The binder covered a lysine-rich surface of a bacterial MmcQ-like protein, where several loops meet exposed strands and the edges of helices. It was an antibody Fv, with residues numbered sequentially along each chain. Binder residues are marked VH or VL, and residues with no chain label belong to the target. All structures and outcomes described here were computed, and none was measured in an experiment.

Target sequence: MDFLSTQKYILNKHQAKEMFPSGPDMAVYKVCHKMFATLTAEGGVPRVSLKCDPDLALQLREQYPAVRPGFQMNKKHWNTIILDGSVPSAQIQRMIDHSYQLIVDNLPTADRDRLLAAKP

Starting Fv sequence: VH: QVQLKESGPGLVAPSQSLSITCTVSGFSLTKKIVNWVRQPPGKGLEWLGMISRSDLTFYNSALKSRLSISKDNSKSQVFLKMNSLHTDDTARYYCAREYDSYLDYWGQGTTLTVSS VL: DIQMTQSPASLSASVGETVTITCRASGNIFDKLAWYQQKQGKSPQLLVYYADFLADGVPSRFSGSGSGTQYSLKINSLQPEDFGSYYCQHDFTDESTFGGGTKLEIK

Structure prediction before any mutation:
């Protein structure tokens, strides 16, 4: 997946919002005000950072050289994917879904119920 | 219904080893992560390490050379071992369940005294 | 690694007052911050996670706030049961660390 396809997939997540808190070079994606992804193209090769279960995060890093510990993030709970074409699009989509779901599962009950009730 | 309970030796001599057992109920160690935290008398909390669902471990870097965390899923037990004890290791030792990076349930703690 | 500086170290206040406790991180922790309450002789209990989410069962007089490197816990209308120690914790790096704690004494 390239930068634009990754961005589109992230923004298709229910009530995902894009912001640029550190300027145009890094996009931050939030649901209910909590970060579930970052996307940057700084240095020419796009990178996406995603929250991940710690056991799955290590398994993915062993399987894919382009899956690295979260850049400037909690290496236990975050991966960074170098979008160089070596990680299959379906795998990247599953990792985005996983990150989004981890944030939603951690929401206060009222916020989670409101979010889930609004799903088409 | 979630409970964690620590048990340990209470008193040990310097240079010996500590072994503390955390027995959990109300959740499975195949589904949840457990952390270890200690608190010296009259002082703050210090994170020691964690064990994941699949036995992956992370440790406080200052203590890593002396720490070992393991578990037995079938017995619902998590083990903390610390070698080469010093009097500075005197503390109350807690195990706690991780809820997505945060510790939502704590045991009552067990006191270890390291006395020469 | 990320160091947490918690202040004040101790605080005395009367019932009904509002108090604020702060934590400063040595680098950006992206809201990966929790607050814990520890009453004397008891285990810590989670109050706030992800900087501003209240844990289940925590009274609404507690609130968390902040971003980047500066975070706060506010207790409105202080009650006698709020006596104890308060700790922040970051979980932004592989090595989680606690702040030094704030001992809250009720006059």
């Amino acid at each position: 997946m390239d930068f634009l396809s990754t961005q589109k997939y992230i923004l298709n997540k229910h009530q995902a919002k894009e912001m640029f808190p550190s300027g145009p070079d890094m996009a931050v994606y939030k649901v209910c005000h909590k970060m579930f992804a970052t996307l940057t193209a700084e240095g020419g090769v796009p990178r996406v950072s995603l929250k991940c279960d710690p056991d799955l995060a290590l398994q993915l890093r062993e399987q894919y050289p382009a899956v690295r510990p979260g850049f400037q993030m909690n290496k236990k709970h975050w991966n960074t994917i170098i979008l160089d074409g070596s990680v299959p699009s379906a795998q990247i989509q599953r990792m985005i879904d996983h990150s989004y779901q981890l944030i939603v599962d951690n929401l206060p009950t009222a916020d989670r119920d409101r979010l889930l009730a609004a799903k088409p | 219904q979630v409970q964690l309970k620590e048990s340990g030796p209470g008193l040990v001599a310097p240079s010996q080893s500590l072994s503390i057992t955390c027995t959990v109920s109300g959740f499975s160690l195949t589904k949840k992560i457990v952390n270890w935290v200690r608190q010296p008398p009259g002082k703050g909390l210090e994170w020691l390490g964690m064990i994941s669902r699949s036995d992956l471990t992370f440790y406080n870097s200052a203590l890593k050379s002396r720490l070992s965390i393991s578990k037995d899923n079938s017995k619902s037990q998590v083990f903390l071992k610390m070698n080469s004890l010093h009097t500075d290791d005197t503390a109350r030792y807690y195990c706690a369940r991780e809820y997505d990076s945060y510790l939502d349930y704590w045991g009552q703690g067990t006191t270890l005294t390291v006395s020469s | 690694d990320i160091q947490m500086t918690q202040s004040p170290a101790s605080l005395s206040a009367s019932v009904g007052e509002t108090v604020t406790i702060t934590c400063r991180a040595s680098g950006n922790i992206f809201d990966k911050l929790a607050w814990y309450q520890q009453k004397q002789g008891k285990s810590p209990q989670l109050l706030v996670y992800y900087a501003d989410f209240l844990a289940d069962g925590v009274p609404s007089r507690f609130s968390g706030s902040g971003s980047g490197t500066q975070y706060s816990l506010k207790i409105n209308s202080l009650q006698p049961e709020d006596f104890g120690s308060y700790y922040c914790q970051h979980d932004f790096t592989d090595e989680s660390t606690f702040g030094g704690g704030t001992k809250l004494e009720i006059k």

In the starting model, CDR-H2 met D53, P54 and D55, while CDR-H3 reached K51, H77, D105 and N106. CDR-L1 and CDR-L2 covered K34, M35 and W78, and CDR-L3 followed the loop from Q72 to K76. Each design was made from, and compared with, the parent sequence, meaning the best one found up to that point.

For the first design, VH Y99K in CDR-H3, the predicted binding affinity improved. The tyrosine had formed a hydrogen bond with the backbone of D105, whereas the lysine only grazed N106. That hydrogen bond was apparently dispensable, although the contacts did not explain the gain. VH K99 entered the parent sequence.

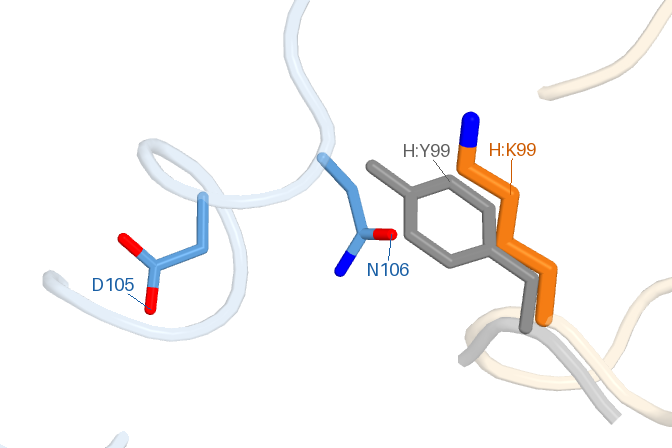
VH Y99K is shown near D105 and N106, with the old side chain in gray, the new one in orange and target residues in blue. Here and below, any dashes link polar atoms that lie close in one sampled model; the discussion ignores those that don't recur across predictions.

The variant combining VH N35E in CDR-H1 with VL D31S in CDR-L1 was predicted to bind the target worse. VH E35 turned a marginal contact with K76 into a salt bridge. Meanwhile, VL S31 kept only a faint contact with K34, where the aspartate had also brushed K30 and H33. Removing an acid beside these lysines may have been costly, as may burying a new one, but the two effects could not be separated. Neither mutation was kept.

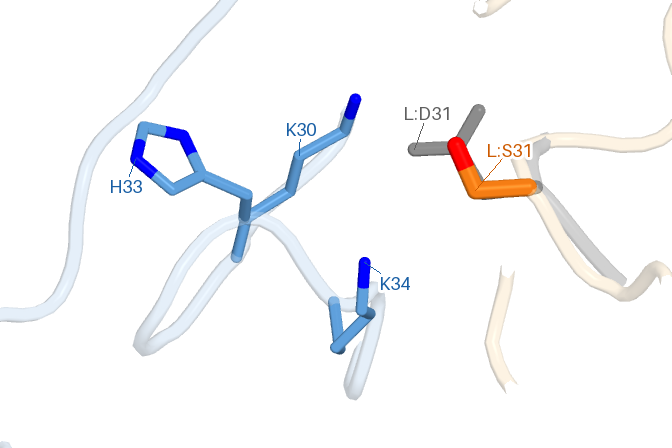
VL D31S is shown with K30, H33 and K34.

VH F58Y, in CDR-H2, pushed predicted binding upward. The phenylalanine had rested against K76. Tyrosine preserved that contact and added a hydrogen bond to the backbone of K75, while VH S54 settled against D55. An aromatic ring can cover the hydrocarbon stem of a lysine, and the hydroxyl probably suited the polar backbone next to it. The mutation was carried forward.

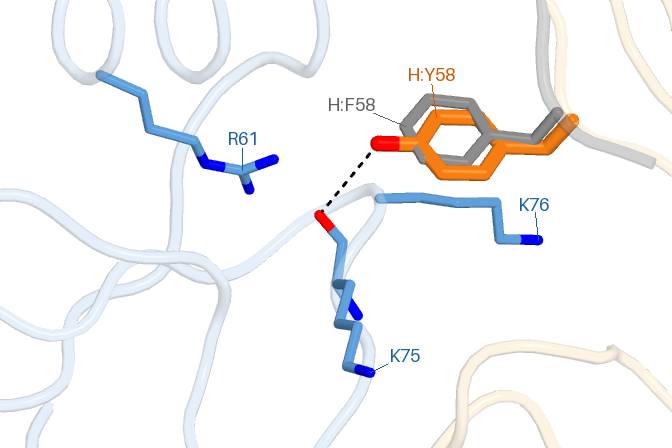
VH F58Y is shown with R61, K75 and K76.

In the design carrying VH K99F and VL N28L, the modelled hold on the target was stronger. Two glancing contacts became closer ones: VH F99 lay against N106, and VL L28, in CDR-L1, against S22. Elsewhere, VH M50 reached P54 and VL Y50 reached I103, although VL D91 lost its salt bridge with K76. Better coverage of the target by nonpolar side chains plausibly accounted for the gain, but neither mutation could be credited alone. Both joined the parent sequence.

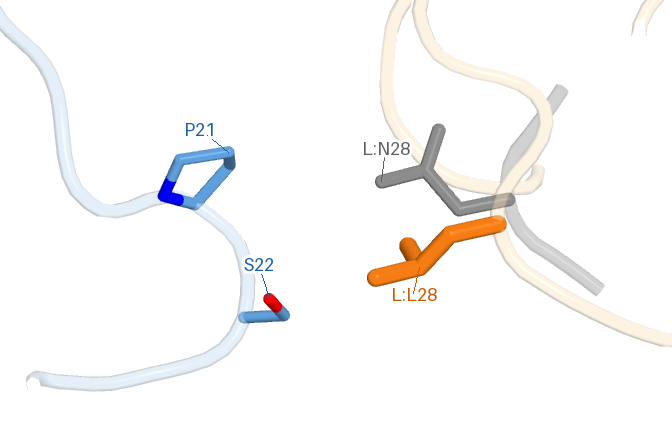
VL N28L is shown beside P21 and S22.

For the VH S101T variant, the computed affinity rose. This CDR-H3 serine had only skimmed K51 and H77, whereas threonine fitted against H77. Its extra methyl group probably filled space beside the histidine ring, and the gain came even though VH D100 lost a hydrogen bond to N106. VH T101 was retained.

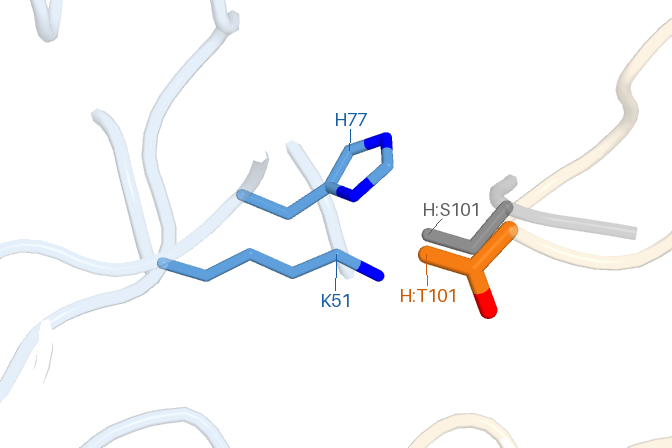
VH S101T is shown with K51 and H77.

The reversion VH Y58F was predicted to bind less well. In the current parent model, the tyrosine lay against both K75 and K76, while phenylalanine reached only K76. The earlier hydrogen bond was not evident in this parent, so the hydroxyl may have helped as much by extending the contact surface as by bonding. Tyrosine stayed.

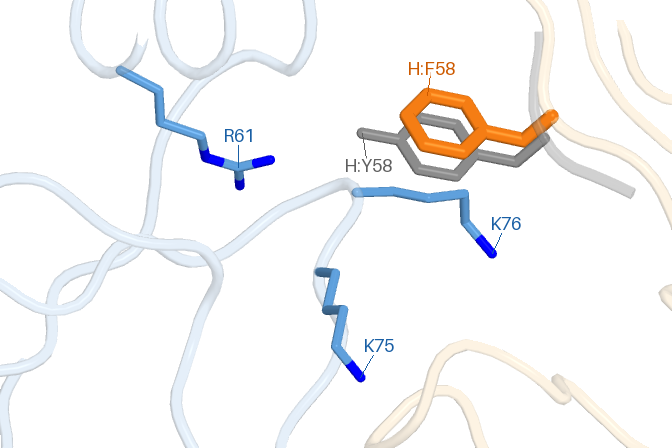
VH Y58F is shown with R61, K75 and K76.

VL D31E moved predicted binding upward. The aspartate had by now formed a salt bridge with K30, and glutamate made the same pairing. Its additional methylene may have allowed a more relaxed geometry, though the contacts themselves showed no difference. VL E31 became part of the parent sequence.

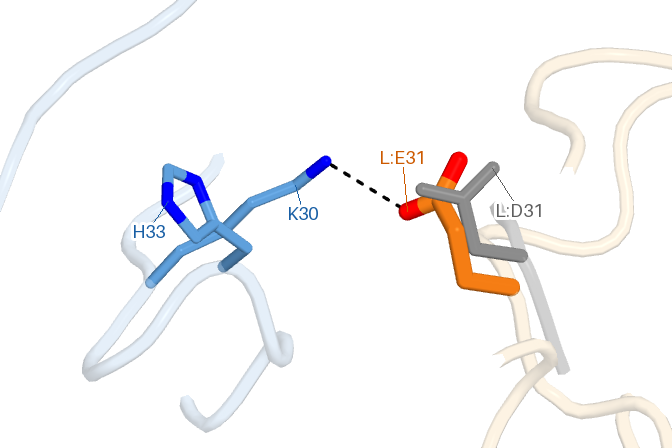
VL D31E is shown with K30 and H33.

With VH R53N, in CDR-H2, the binder's predicted grip was weaker. Arginine had formed salt bridges with both D53 and D55, and had also engaged D55 through close contact and a backbone hydrogen bond. The short, neutral asparagine scarcely reached D55. VH S54 gained a hydrogen bond to that residue, but contacts from VH W47 to K76 and VH M50 to P54 disappeared. This acidic patch appeared to need a long, positively charged partner, and the arginine was kept.

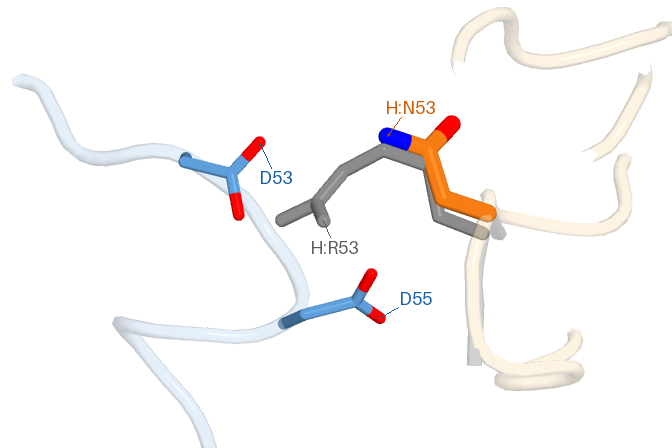
VH R53N is shown facing D53 and D55.

For the VH E98L variant, in CDR-H3, the predicted affinity fell sharply. The glutamate had been hydrogen-bonded to H77, an interaction that a leucine side chain cannot make. The variant could not be placed reliably on the target, so its contacts were unknown and the lost bond remained only a possible cause. The mutation was discarded.

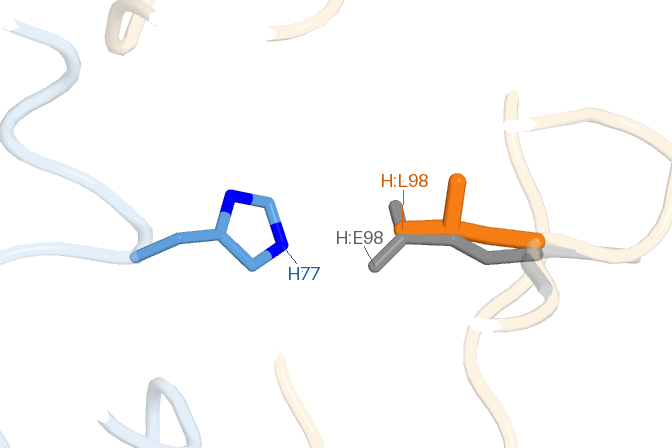
VH E98L is shown near H77, with the variant superimposed on the pose of the parent sequence.

The design pairing VH Y58P with VL F30L was expected to bind far worse. Proline retained little of the tyrosine's contact with K76. In CDR-L1, leucine still met P21, V28 and M35 but missed M26, which the larger phenylalanine had covered. VH S54 gained a hydrogen bond to D55, yet VH R53 fitted less closely there and VL D94 lost a backbone hydrogen bond to K76. Either ring might have mattered, and proline could also have strained the backbone. Both mutations were dropped.

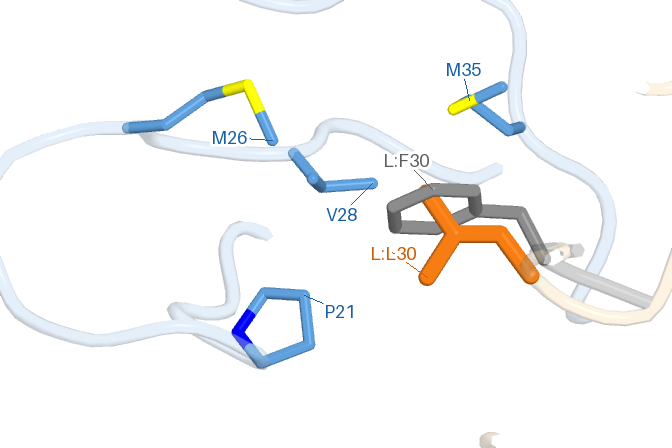
VL F30L is shown with P21, M26, V28 and M35.

VH E98N lowered predicted binding. Although asparagine is polar, it made only slight contact with H77 in place of the glutamate's hydrogen bond. VL K32 came against W78, while VL Y50 drew away from I103 and VL F92 from M35. Together with the leucine result, this suggested that the position needed the reach of glutamate, its charge, or both. The parent sequence was unchanged.

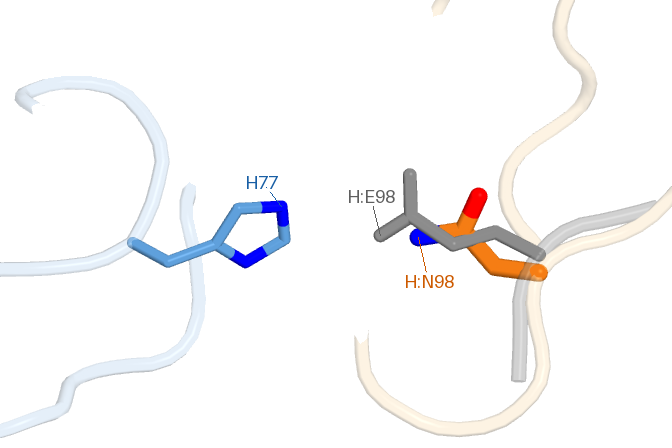
VH E98N is shown beside H77.

In the VH Y58N variant, the modelled hold on the target was much weaker. Tyrosine had covered K76, but asparagine made no consistent contact with the target. VH W47 also left K76, VH M50 left P54, and VH R53 lost its backbone hydrogen bond to D55. A new salt bridge from VH E98 to K76 and a hydrogen bond from VH S54 to D55 did not compensate. Because asparagine fared so poorly, the ring seemed to be the main requirement here, with the hydroxyl an added benefit. Tyrosine again remained.

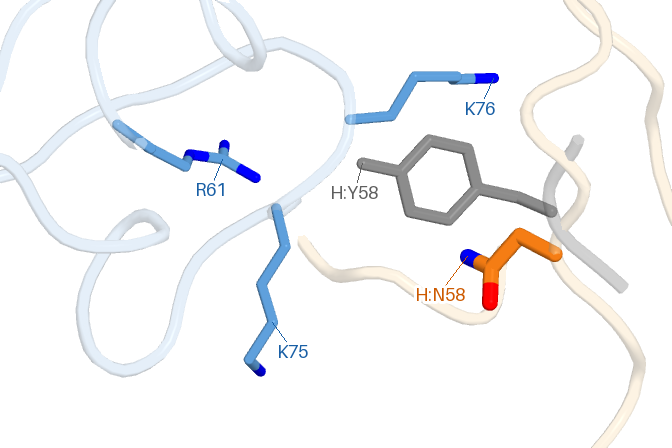
VH Y58N is shown with R61, K75 and K76.

For the design with VL E31Y and VL D52A, the computed affinity declined steeply. VL Y31 leaned on K30 without replacing the salt bridge, and VL A52, in CDR-L2, lost the pairing with K34 and made no lasting contact. VH D100 picked up a salt bridge with K34, but VH W47, VH R53 and VL Y49 each lost a close contact. Removing two acids opposite two lysines was the likely cause, although their separate contributions were unknown. Neither mutation was adopted.

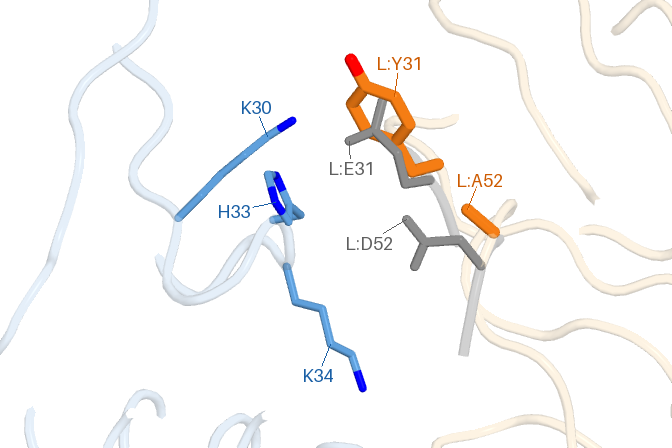
VL E31Y and VL D52A are shown with K30, H33 and K34.

The variant carrying VL K32M and VL Y49F was predicted to bind the target better. In CDR-L1, the lysine had placed a positive charge close to K51, whereas the neutral methionine nestled against W78. At the framework position, phenylalanine kept the contact with P108 but gave up a hydrogen bond to the backbone of N106. VL F53 also gained a contact with D111. Relief of charge repulsion was a plausible explanation, though the mutations were only tested together. Both were kept.

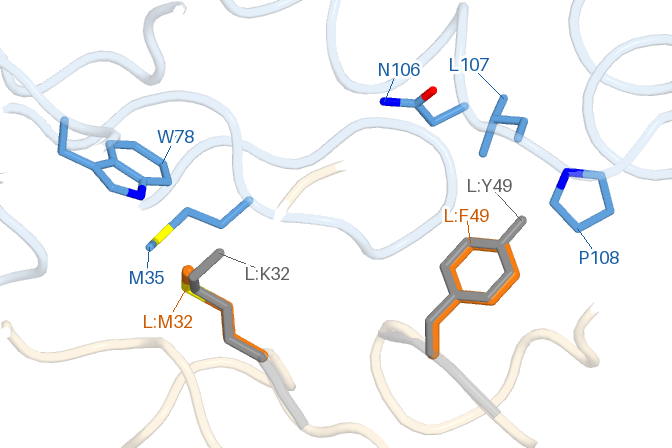
VL Y49F and VL K32M are shown with M35, W78, N106, L107 and P108.

This last design was the best overall. It carried VH F58Y, Y99F and S101T together with VL N28L, D31E, K32M and Y49F. It was predicted to bind far better than the starting Fv, and its interface was modelled with confidence.

Final Fv sequence: VH: QVQLKESGPGLVAPSQSLSITCTVSGFSLTKKIVNWVRQPPGKGLEWLGMISRSDLTYYNSALKSRLSISKDNSKSQVFLKMNSLHTDDTARYYCAREFDTYLDYWGQGTTLTVSS VL: DIQMTQSPASLSASVGETVTITCRASGLIFEMLAWYQQKQGKSPQLLVFYADFLADGVPSRFSGSGSGTQYSLKINSLQPEDFGSYYCQHDFTDESTFGGGTKLEIK

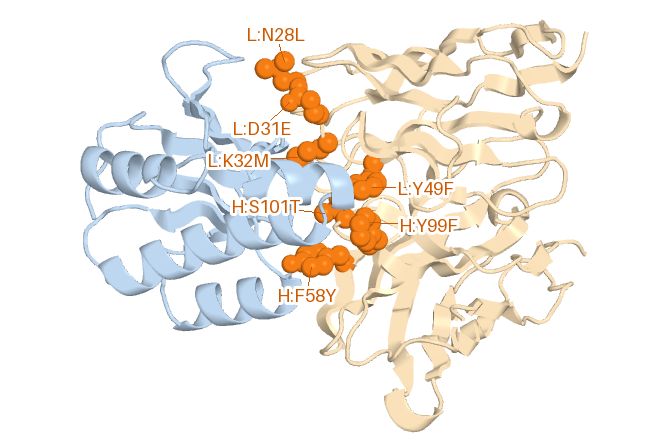
The whole final complex is shown with the target in pale blue, the binder in pale orange and the side chains that differ from the start as orange spheres.

The predictions favored a binder that matched this target's charges and covered the surface between them. The clearest preferences were for arginine at VH 53 opposite D53 and D55, glutamate at VH 98 and threonine at VH 101 beside H77, tyrosine at VH 58 over K75 and K76, and glutamate at VL 31 facing K30. VL D52 and VH D100 supplied further acids for K34 and K51, and CDR-L3 hydrogen-bonded along N74 to K76.

Evidence from paired mutations was less direct, but it favored nonpolar side chains at VH 99 against N106, VL 28 against S22, VL 32 against W78 and VL 49 against P108, with phenylalanine retained at VL 30 over P21, M26, V28 and M35. The models argued against shortening and neutralizing the charged anchors, removing the ring at VH 58 and, more tentatively, leaving a positive charge near K51. A new salt bridge did not by itself ensure better predicted binding, since every design in which a new acid paired with K76 or K34 fared worse than its parent.